Minibinder design against Trifolium isoflavone-7-O-methyltransferase

The binder covered a stretch of β-strands and the flanking helices on isoflavone-7-O-methyltransferase from Trifolium, whose sequence here may represent a single domain. All structures and effects came from computation, and none was measured in an experiment.

Target sequence: MITTQWLLKGLTCCEKLGWGLVAYDQPNSVYISACRNESIEIDPLLAEVLGIRWGLQTAKDLNWPTVTIVSDAEVVVKCINSKAHVAAIDHIVQDCRVLLLDFHDPNVMFVKRDLNIVAHSLVNLSKQAGCRTWSGSIPTQVNFASVVTHVSFN

Starting binder, 66 residues: MEFSEEMQKLMLLAGEIIYEEVEKQRGGKPSADEAVFVVGPEFYSDDDDDDDDDYFLLRNLIALLR

Here is the predicted structure of the unmutated complex.
Amino acid sequence: MITTQWLLKGLTCCEKLGWGLVAYDQPNSVYISACRNESIEIDPLLAEVLGIRWGLQTAKDLNWPTVTIVSDAEVVVKCINSKAHVAAIDHIVQDCRVLLLDFHDPNVMFVKRDLNIVAHSLVNLSKQAGCRTWSGSIPTQVNFASVVTHVSFN
Amino acid sequence: MEFSEEMQKLMLLAGEIIYEEVEKQRGGKPSADEAVFVVGPEFYSDDDDDDDDDYFLLRNLIALLR
């Protein structure tokens, strides 16, 4: 028998998790954007650090010489910058630190959630689109699917 | 699939604001060979009302504009 909570949410008693990513090569130029989703239940801090790892891996796969990662997860940013420690996410924090070694003068920075709005808005699109990648202003027949085939959420 | 005009405007506005914030925090502009990546997760349910989704998008746009 389906519970009242289950009926009120239809088949959504299981939470879904989405990630958004937008990469800029200039303030008015989107180089790449992507969204992903998973039907899993994980700790919110773990979800945050997995997003940062995804951004670092994507920048590495695209051969960017340097990168700034912007996130609204202040605790996770502090952990990556050696300003805090959270045991539950430390193994992913260490992965991020290893990835950072591939860049010249990289940065991981905290911004307030309302400045991170574009990543959160891409999650809405992932509800319908699944895992997708878009080139910035490059014509739609240019396919960067090989860039996003590196799944690192395990 | 192409982004809506609203999403395109949001992405460009966010880029300008994010670059200003990065410059403010670092004391300098990102270099020409540097990319700025914005990342974040969101938890959601599949049956969230489409009206609720539109409301959240509008709230996010309003918050960005202050």
């Amino acid at each position: 028998m389906i519970t009242t909570q289950w009926l009120l949410k239809g088949l959504t008693c299981c939470e879904k998790l989405g990630w958004g990513l937008v990469a800029y090569d200039q303030p008015n130029s989107v180089y790449i954007s992507a969204c992903r989703n998973e039907s899993i239940e994980i700790d919110p801090l773990l979800a945050e650090v997995l997003g940062i790892r995804w951004g670092l891996q994507t920048a590495k796969d695209l051969n960017w010489p340097t990168v700034t990662i912007v996130s609204d997860a202040e605790v996770v940013v502090k952990c990556i910058n050696s300003k805090a420690h959270v045991a539950a996410i430390d193994h992913i924090v260490q992965d991020c630190r290893v990835l950072l070694l591939d860049f010249h003068d990289p940065n991981v920075m905290f911004v307030k959630r309302d400045l991170n709005i574009v990543a959160h808005s891409l999650v809405n699109l992932s509800k319908q689109a699944g895992c997708r990648t878009w080139s910035g202003s490059i014509p739609t027949q240019v396919n960067f699917a090989s860039v996003v085939t590196h799944v690192s959420f395990n | 699939m192409e982004f809506s005009e609203e999403m395109q405007k949001l992405m460009l506005l966010a880029g300008e604001i994010i670059y200003e914030e990065v410059e403010k925090q670092r004391g300098g502009k990102p270099s020409a060979d540097e990319a700025v990546f914005v990342v974040g997760p969101e938890f959601y349910s599949d049956d969230d009302d489409d009206d609720d989704d539109d409301y959240f998008l509008l709230r996010n746009l309003i918050a960005l504009l202050r």

The binder's strand, residues 34 to 44, ran between two target strands, hydrogen bonding to the backbone of K16 to Y24 on one side and T66 to V70 on the other. Its first helix lay across target Y24, P27, M109 and V118. Each round mutated the parent sequence, the best design up to that point.

Round 1. A14K+A35I+V39N was expected to be a much weaker binder. Binder V39 had nestled against target L21, G51 and I52, a nonpolar site poorly suited to asparagine. The pose shifted, with binder residues 35 and 39 trading their backbone partners for target Y24 and G20, while K14 only grazed target V118.

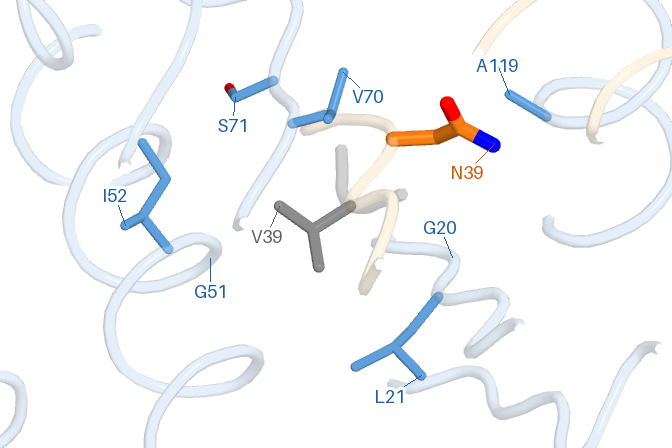
Binder V39N near target L21, G51 and I52, with the old side chain gray, the new one orange and target residues blue. In every panel, a dashed line is a polar contact in that particular model; the description keeps to bonds found in a majority of the models.

Round 2. With E34D+D47E+L61V, predicted affinity decreased. The shorter binder D34 still hydrogen bonded to target T68, but neighboring A35 lost its backbone bond to target T66 as D33 gained one, suggesting disturbed strand pairing. Binder E47 was peripheral, and V61 touched target I117.

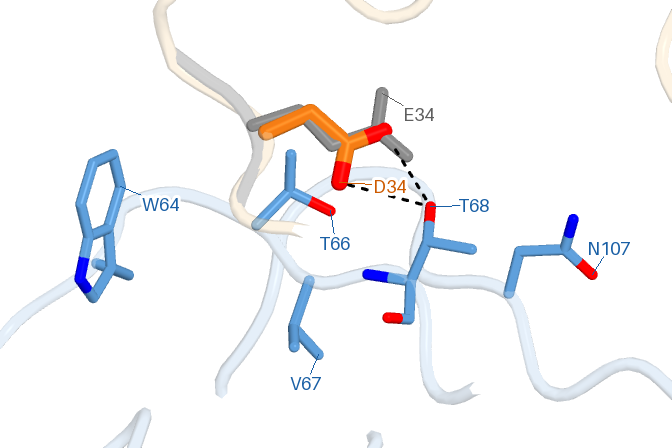
Binder E34D near target T66, V67 and T68.

Round 3. Q25V+R26L+A35H+F43Y ranked far worse. The new valine and leucine lacked the polar groups that had bonded to target F110 and T68. Binder H35, much bulkier than alanine, reached target D25 and Y31 and lost its backbone bond to T66. Binder Y43 gained a bond to the backbone of target I42, so the damage plausibly lay elsewhere.

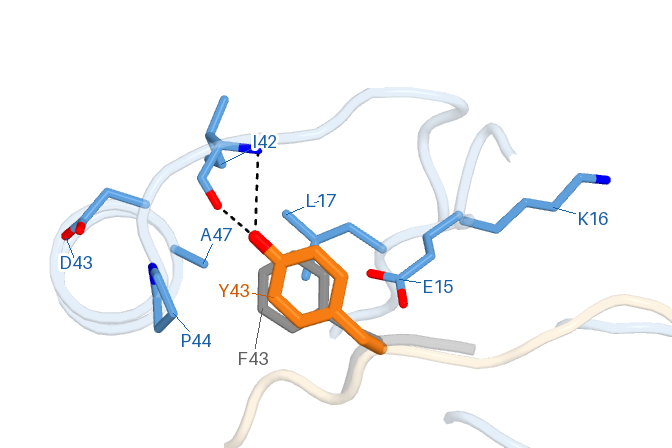
Binder F43Y near target E15, L17 and I42.

Round 4. E2Q+V36I+S45K+N60H left predicted affinity about the same. Binder I36 kept the backbone bond to target Y24, as suits a conservative change in a strand. Binder positions 2 and 45 made little or no contact, and H60 left target I117 without evident cost.

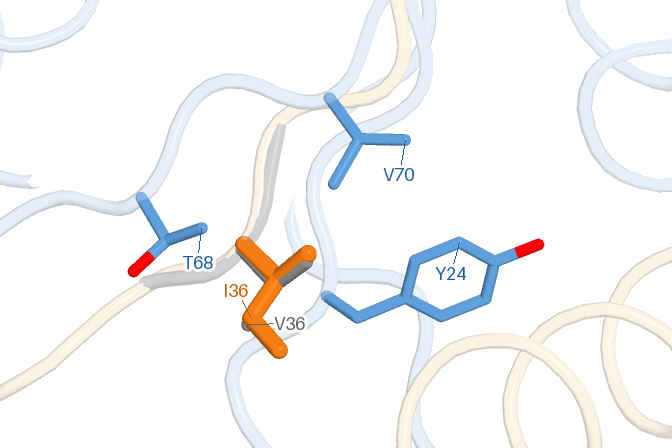
Binder V36I near target Y24, T68 and V70.

Round 5. Y19F+V38L+D47A+N60L ranked level with the parent sequence. Binder F19 still rested against target Y24, Q26 and P27, suggesting that the lost hydroxyl and its hydrogen bonds were dispensable. Binder L38 kept its backbone pairing and exchanged target V118 for V70 and N116. Binder A47 had no stable partner, and L60 stayed on target I117.

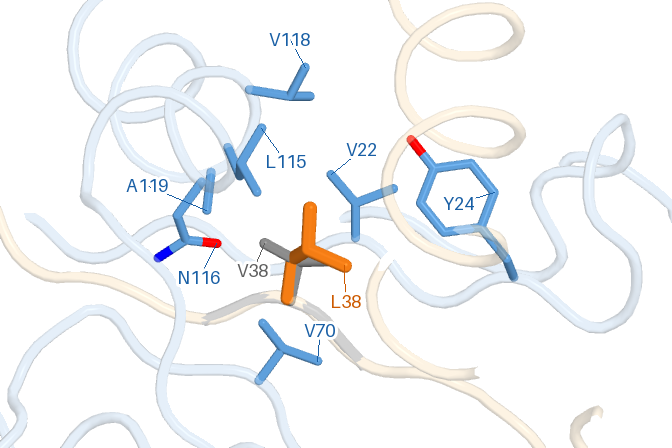
Binder V38L near target Y24, V70, N116 and V118.

Round 6. S31Y+A35Y+Y44E+D47N was a far poorer predicted binder. The complex could not be placed reliably, so no new contacts could explain the result. Tyrosine may have been too large for the alanine's place beside target W64, and Y44E removed a ring that had lain against target K16, V123 and K127.

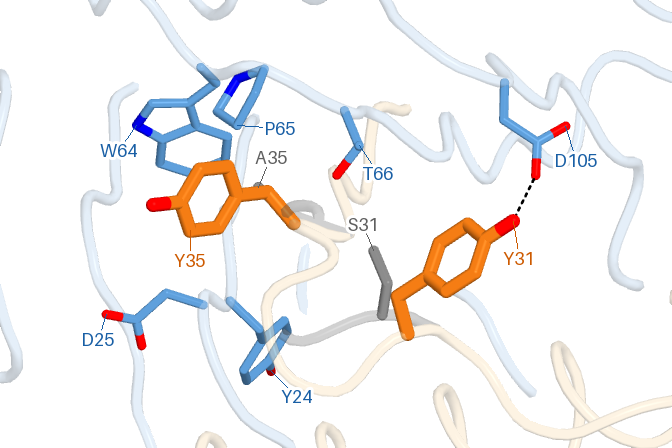
Binder A35Y and S31Y near target W64, P65 and T66.

Round 7. V22I+E34Q+E42M+F43L ranked worse. Binder I22 and Q34 preserved their predecessors' contacts, although R26 lost its bond to target T68. Binder M42 gave up the hydrogen bond to target H120. The smaller L43 retained target L17 but not P44 or A47, perhaps leaving that patch underfilled.

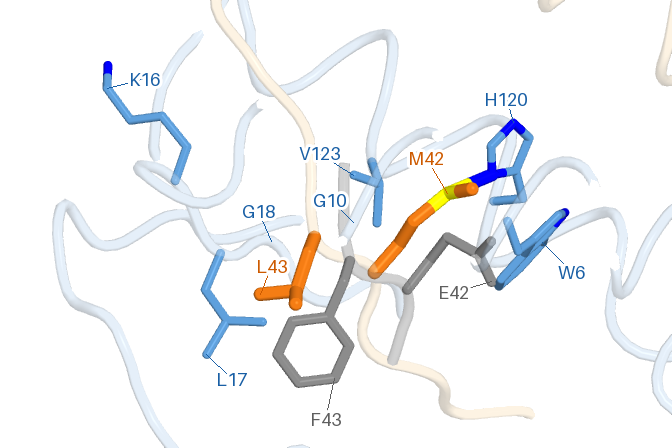
Binder E42M and F43L near target L17, H120 and V123.

Round 8. Predicted affinity increased with E2D+P41A+D46E, which became the parent sequence. Binder A41 touched target W19, A47 and E48 just as proline had, E46 kept the salt bridge to target K16, and D2 remained free. These contacts did little to explain the gain, although replacing proline, which fits poorly within a β-strand, may have eased the backbone.

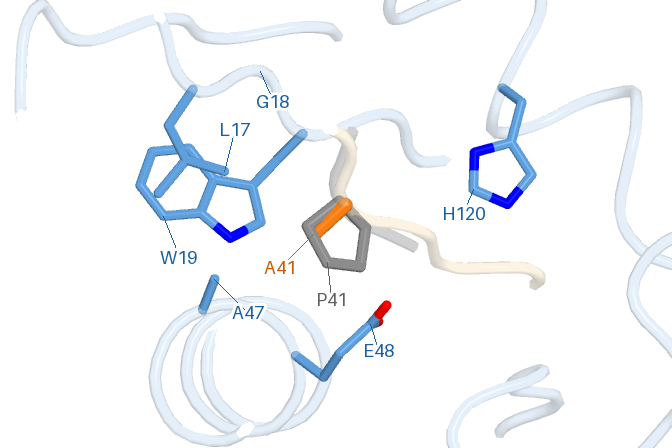
Binder P41A near target W19, A47 and E48.

Round 9. G15M+F43I+F56Y was a poorer predicted binder. Binder M15 reached target P27, N28 and S29 but lost the glycine's backbone bond to Y24. Binder I43 lost target L17, I42 and A47, again hinting that an aromatic ring fitted better. Binder Y56 no longer touched target H120, S121 or N124.

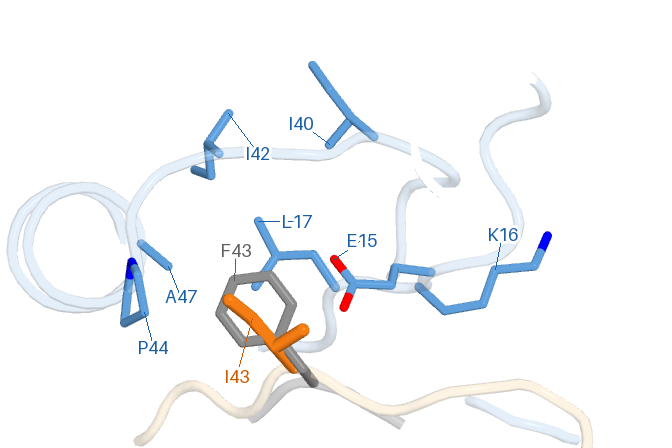
Binder F43I near target L17, I42, P44 and A47.

Round 10. For E16L+F37W+E42F, predicted affinity decreased sharply. Binder F37 had filled a largely hydrophobic pocket including target L21, A23, G55, V67 and I69. Tryptophan lost G55 and extended to target I32 and W64, while binder A35 lost its bond to target T66, suggesting crowding. Binder F42 forfeited polar links to target R113 and H120, whereas L16 kept its backbone bond to target P27.

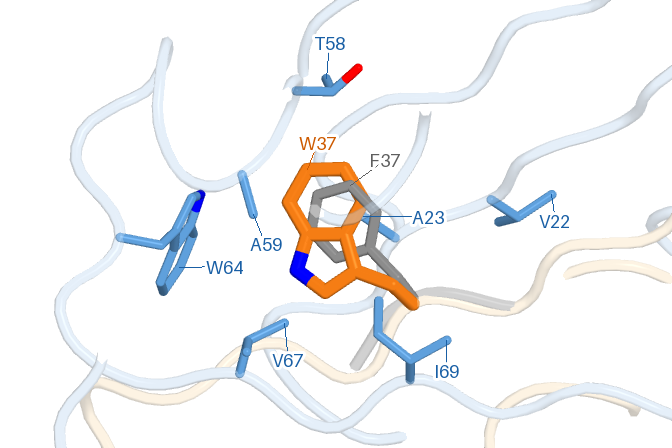
Binder F37W near target A23, T58, W64 and I69.

Round 11. A14S+D33N+F43Y+Y44H was expected to be a stronger binder and was carried forward. Binder H44 kept its neighbors but exchanged a hydrogen bond with target N37 for bonds to S126 and the V123 backbone. The hydroxyl of binder Y43 could now bond to the target I42 backbone. Binder S14 and N33 stayed on target V118 and P65. The new bonds may have helped, although no mutation was tested alone.

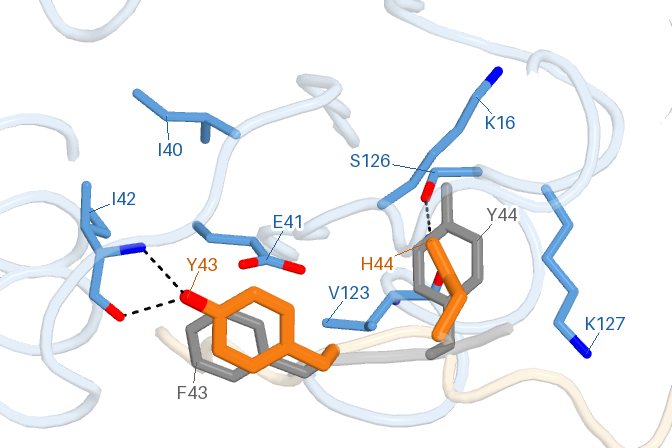
Binder Y44H and F43Y near target I42, V123 and S126.

Round 12. F3L+E34L+A41V ranked far worse. Binder F3 had spanned target S33, L122, L125, W134 and S137, but leucine held only W134. Binder L34 could not form the side-chain bond to target T68, and nearby bonds from binder R26 and A35 also disappeared. Binder V41 added target L17 to its contacts, so the other mutations seemed likelier causes.

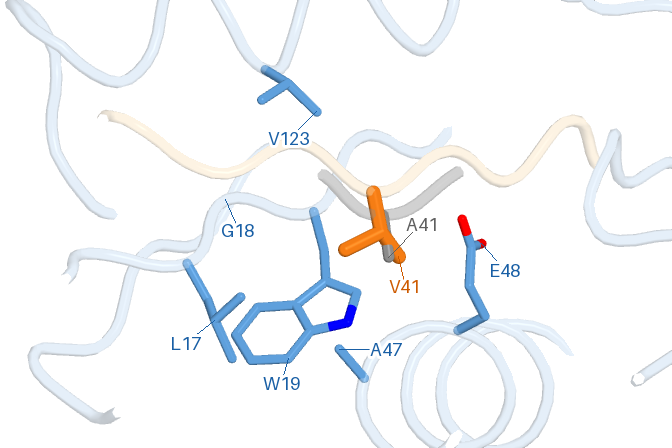
Binder A41V near target L17, W19, A47 and E48.

Round 13. E5P+E42G+H44Y made no appreciable difference to predicted affinity. Binder G42 kept its backbone bond to target G18 but shed the links to R113 and H120. Binder Y44 bonded to target N37 again, and P5 stayed clear of the target. Restored salt bridges from binder E46 and D53 to target K16 and K127 may have compensated.

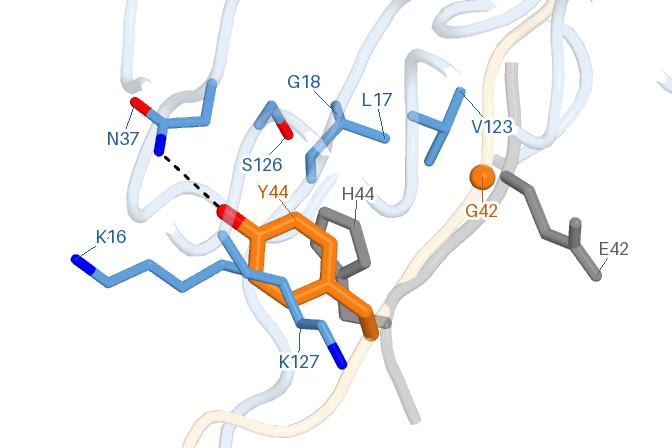
Binder H44Y and E42G near target K16, G18, N37 and S126.

Round 14. E42G+H44Y+Y55E also ranked about the same as the parent sequence. Binder positions 42 and 44 behaved as in the previous round, and position 55 had no lasting contact. This time the salt bridges did not return, suggesting that neither the glutamate nor the histidine side chain was essential.

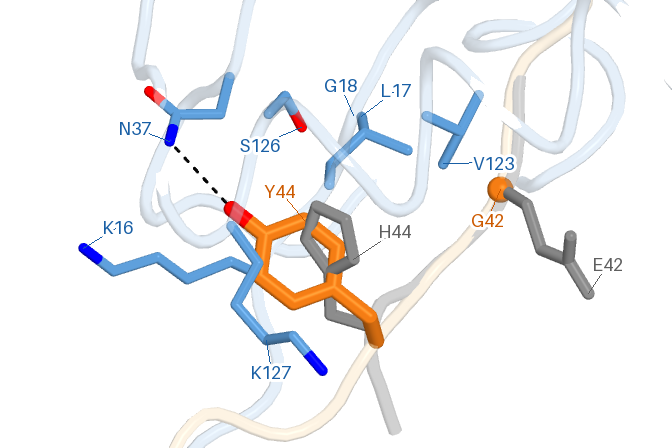
Binder H44Y and E42G near target G18, N37, V123 and K127.

Round 15. F3I+L10S+M11Y+D48K was expected to be a far weaker binder. Binder I3 left the target L122 and W134 patch, and S10 left target I117. Binder Y11 bonded to target S121 but abandoned V22 and V30, while K48 stayed unengaged. Binder M7 and S14 also lost contacts, suggesting that the start of the helix had lost its hydrophobic footing.

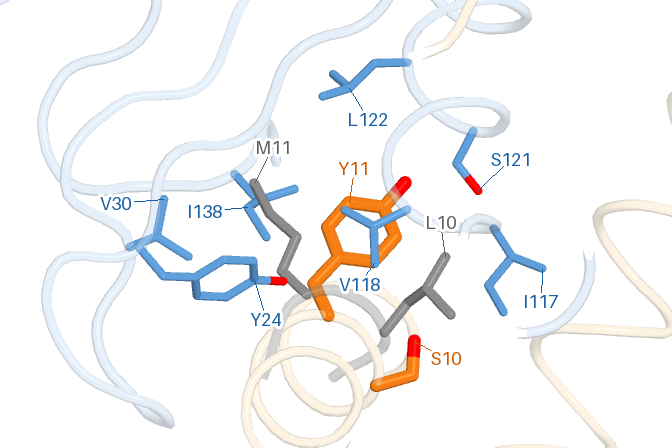
Binder M11Y and L10S near target V30, I117, V118 and S121.

Round 16. I17L+I18F+F37L+V39I ranked much worse. Binder L37 no longer reached target T58 or V67, and I39 lost target I52, although both kept their backbone bonds. Binder F18 pressed against target Y24 and V70, while L17 only brushed target L115. The distant binder F3 also lost much of its patch, so changed packing may have displaced the helix.

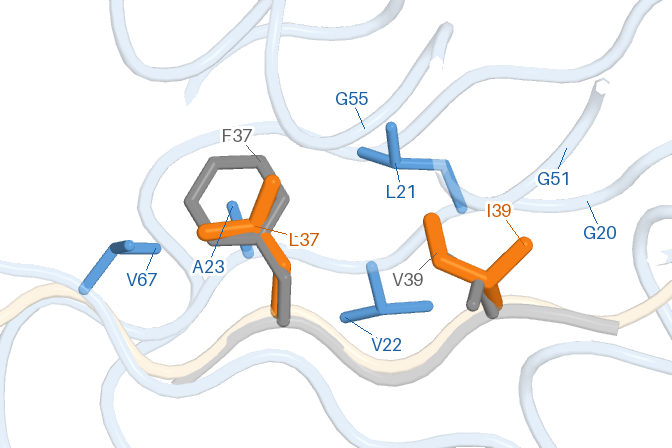
Binder F37L and V39I near target L21, A23, G51 and V67.

The best design came from round 11 and carried E2D+A14S+D33N+P41A+F43Y+Y44H+D46E. It ranked far better than the start, with a confidently predicted interface.

Final binder: MDFSEEMQKLMLLSGEIIYEEVEKQRGGKPSANEAVFVVGAEYHSEDDDDDDDDYFLLRNLIALLR

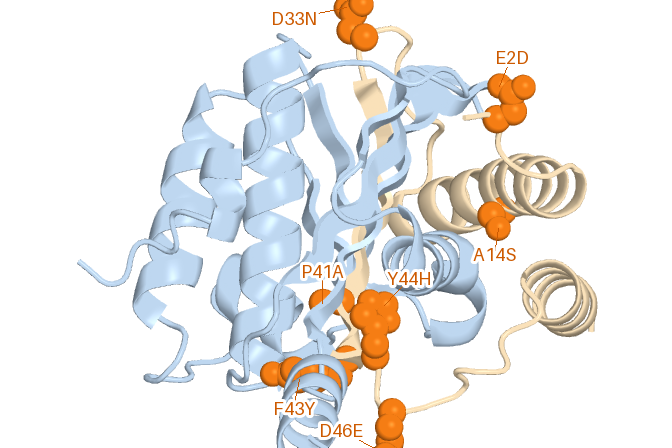
The final complex, with the target pale blue, the binder pale orange and side chains that differ from the start as orange spheres.

Because mutations came in groups, each positional preference is an inference. The predictions favored a binder strand paired with the target on both edges, with a small alanine at 35, phenylalanine at 37 in the pocket by target L21 and I69, and valine at 39 against target I52. They also favored binder E34 bonding to target T68, alanine at 41, an aromatic ring at 43, and histidine or tyrosine at 44. Outside the strand, binder F3, L10 and M11 supplied hydrophobic contact around target W134, I117 and V118. Binder positions 19, 36, 38 and 60 tolerated the substitutions tried, and 42 tolerated glycine. The changes to avoid, by these predictions, were bulk at 35, a larger or smaller residue at 37, replacement of V39 or E34, large hydrophobic residues at 42, and aliphatic residues in place of the rings at 3 and 43.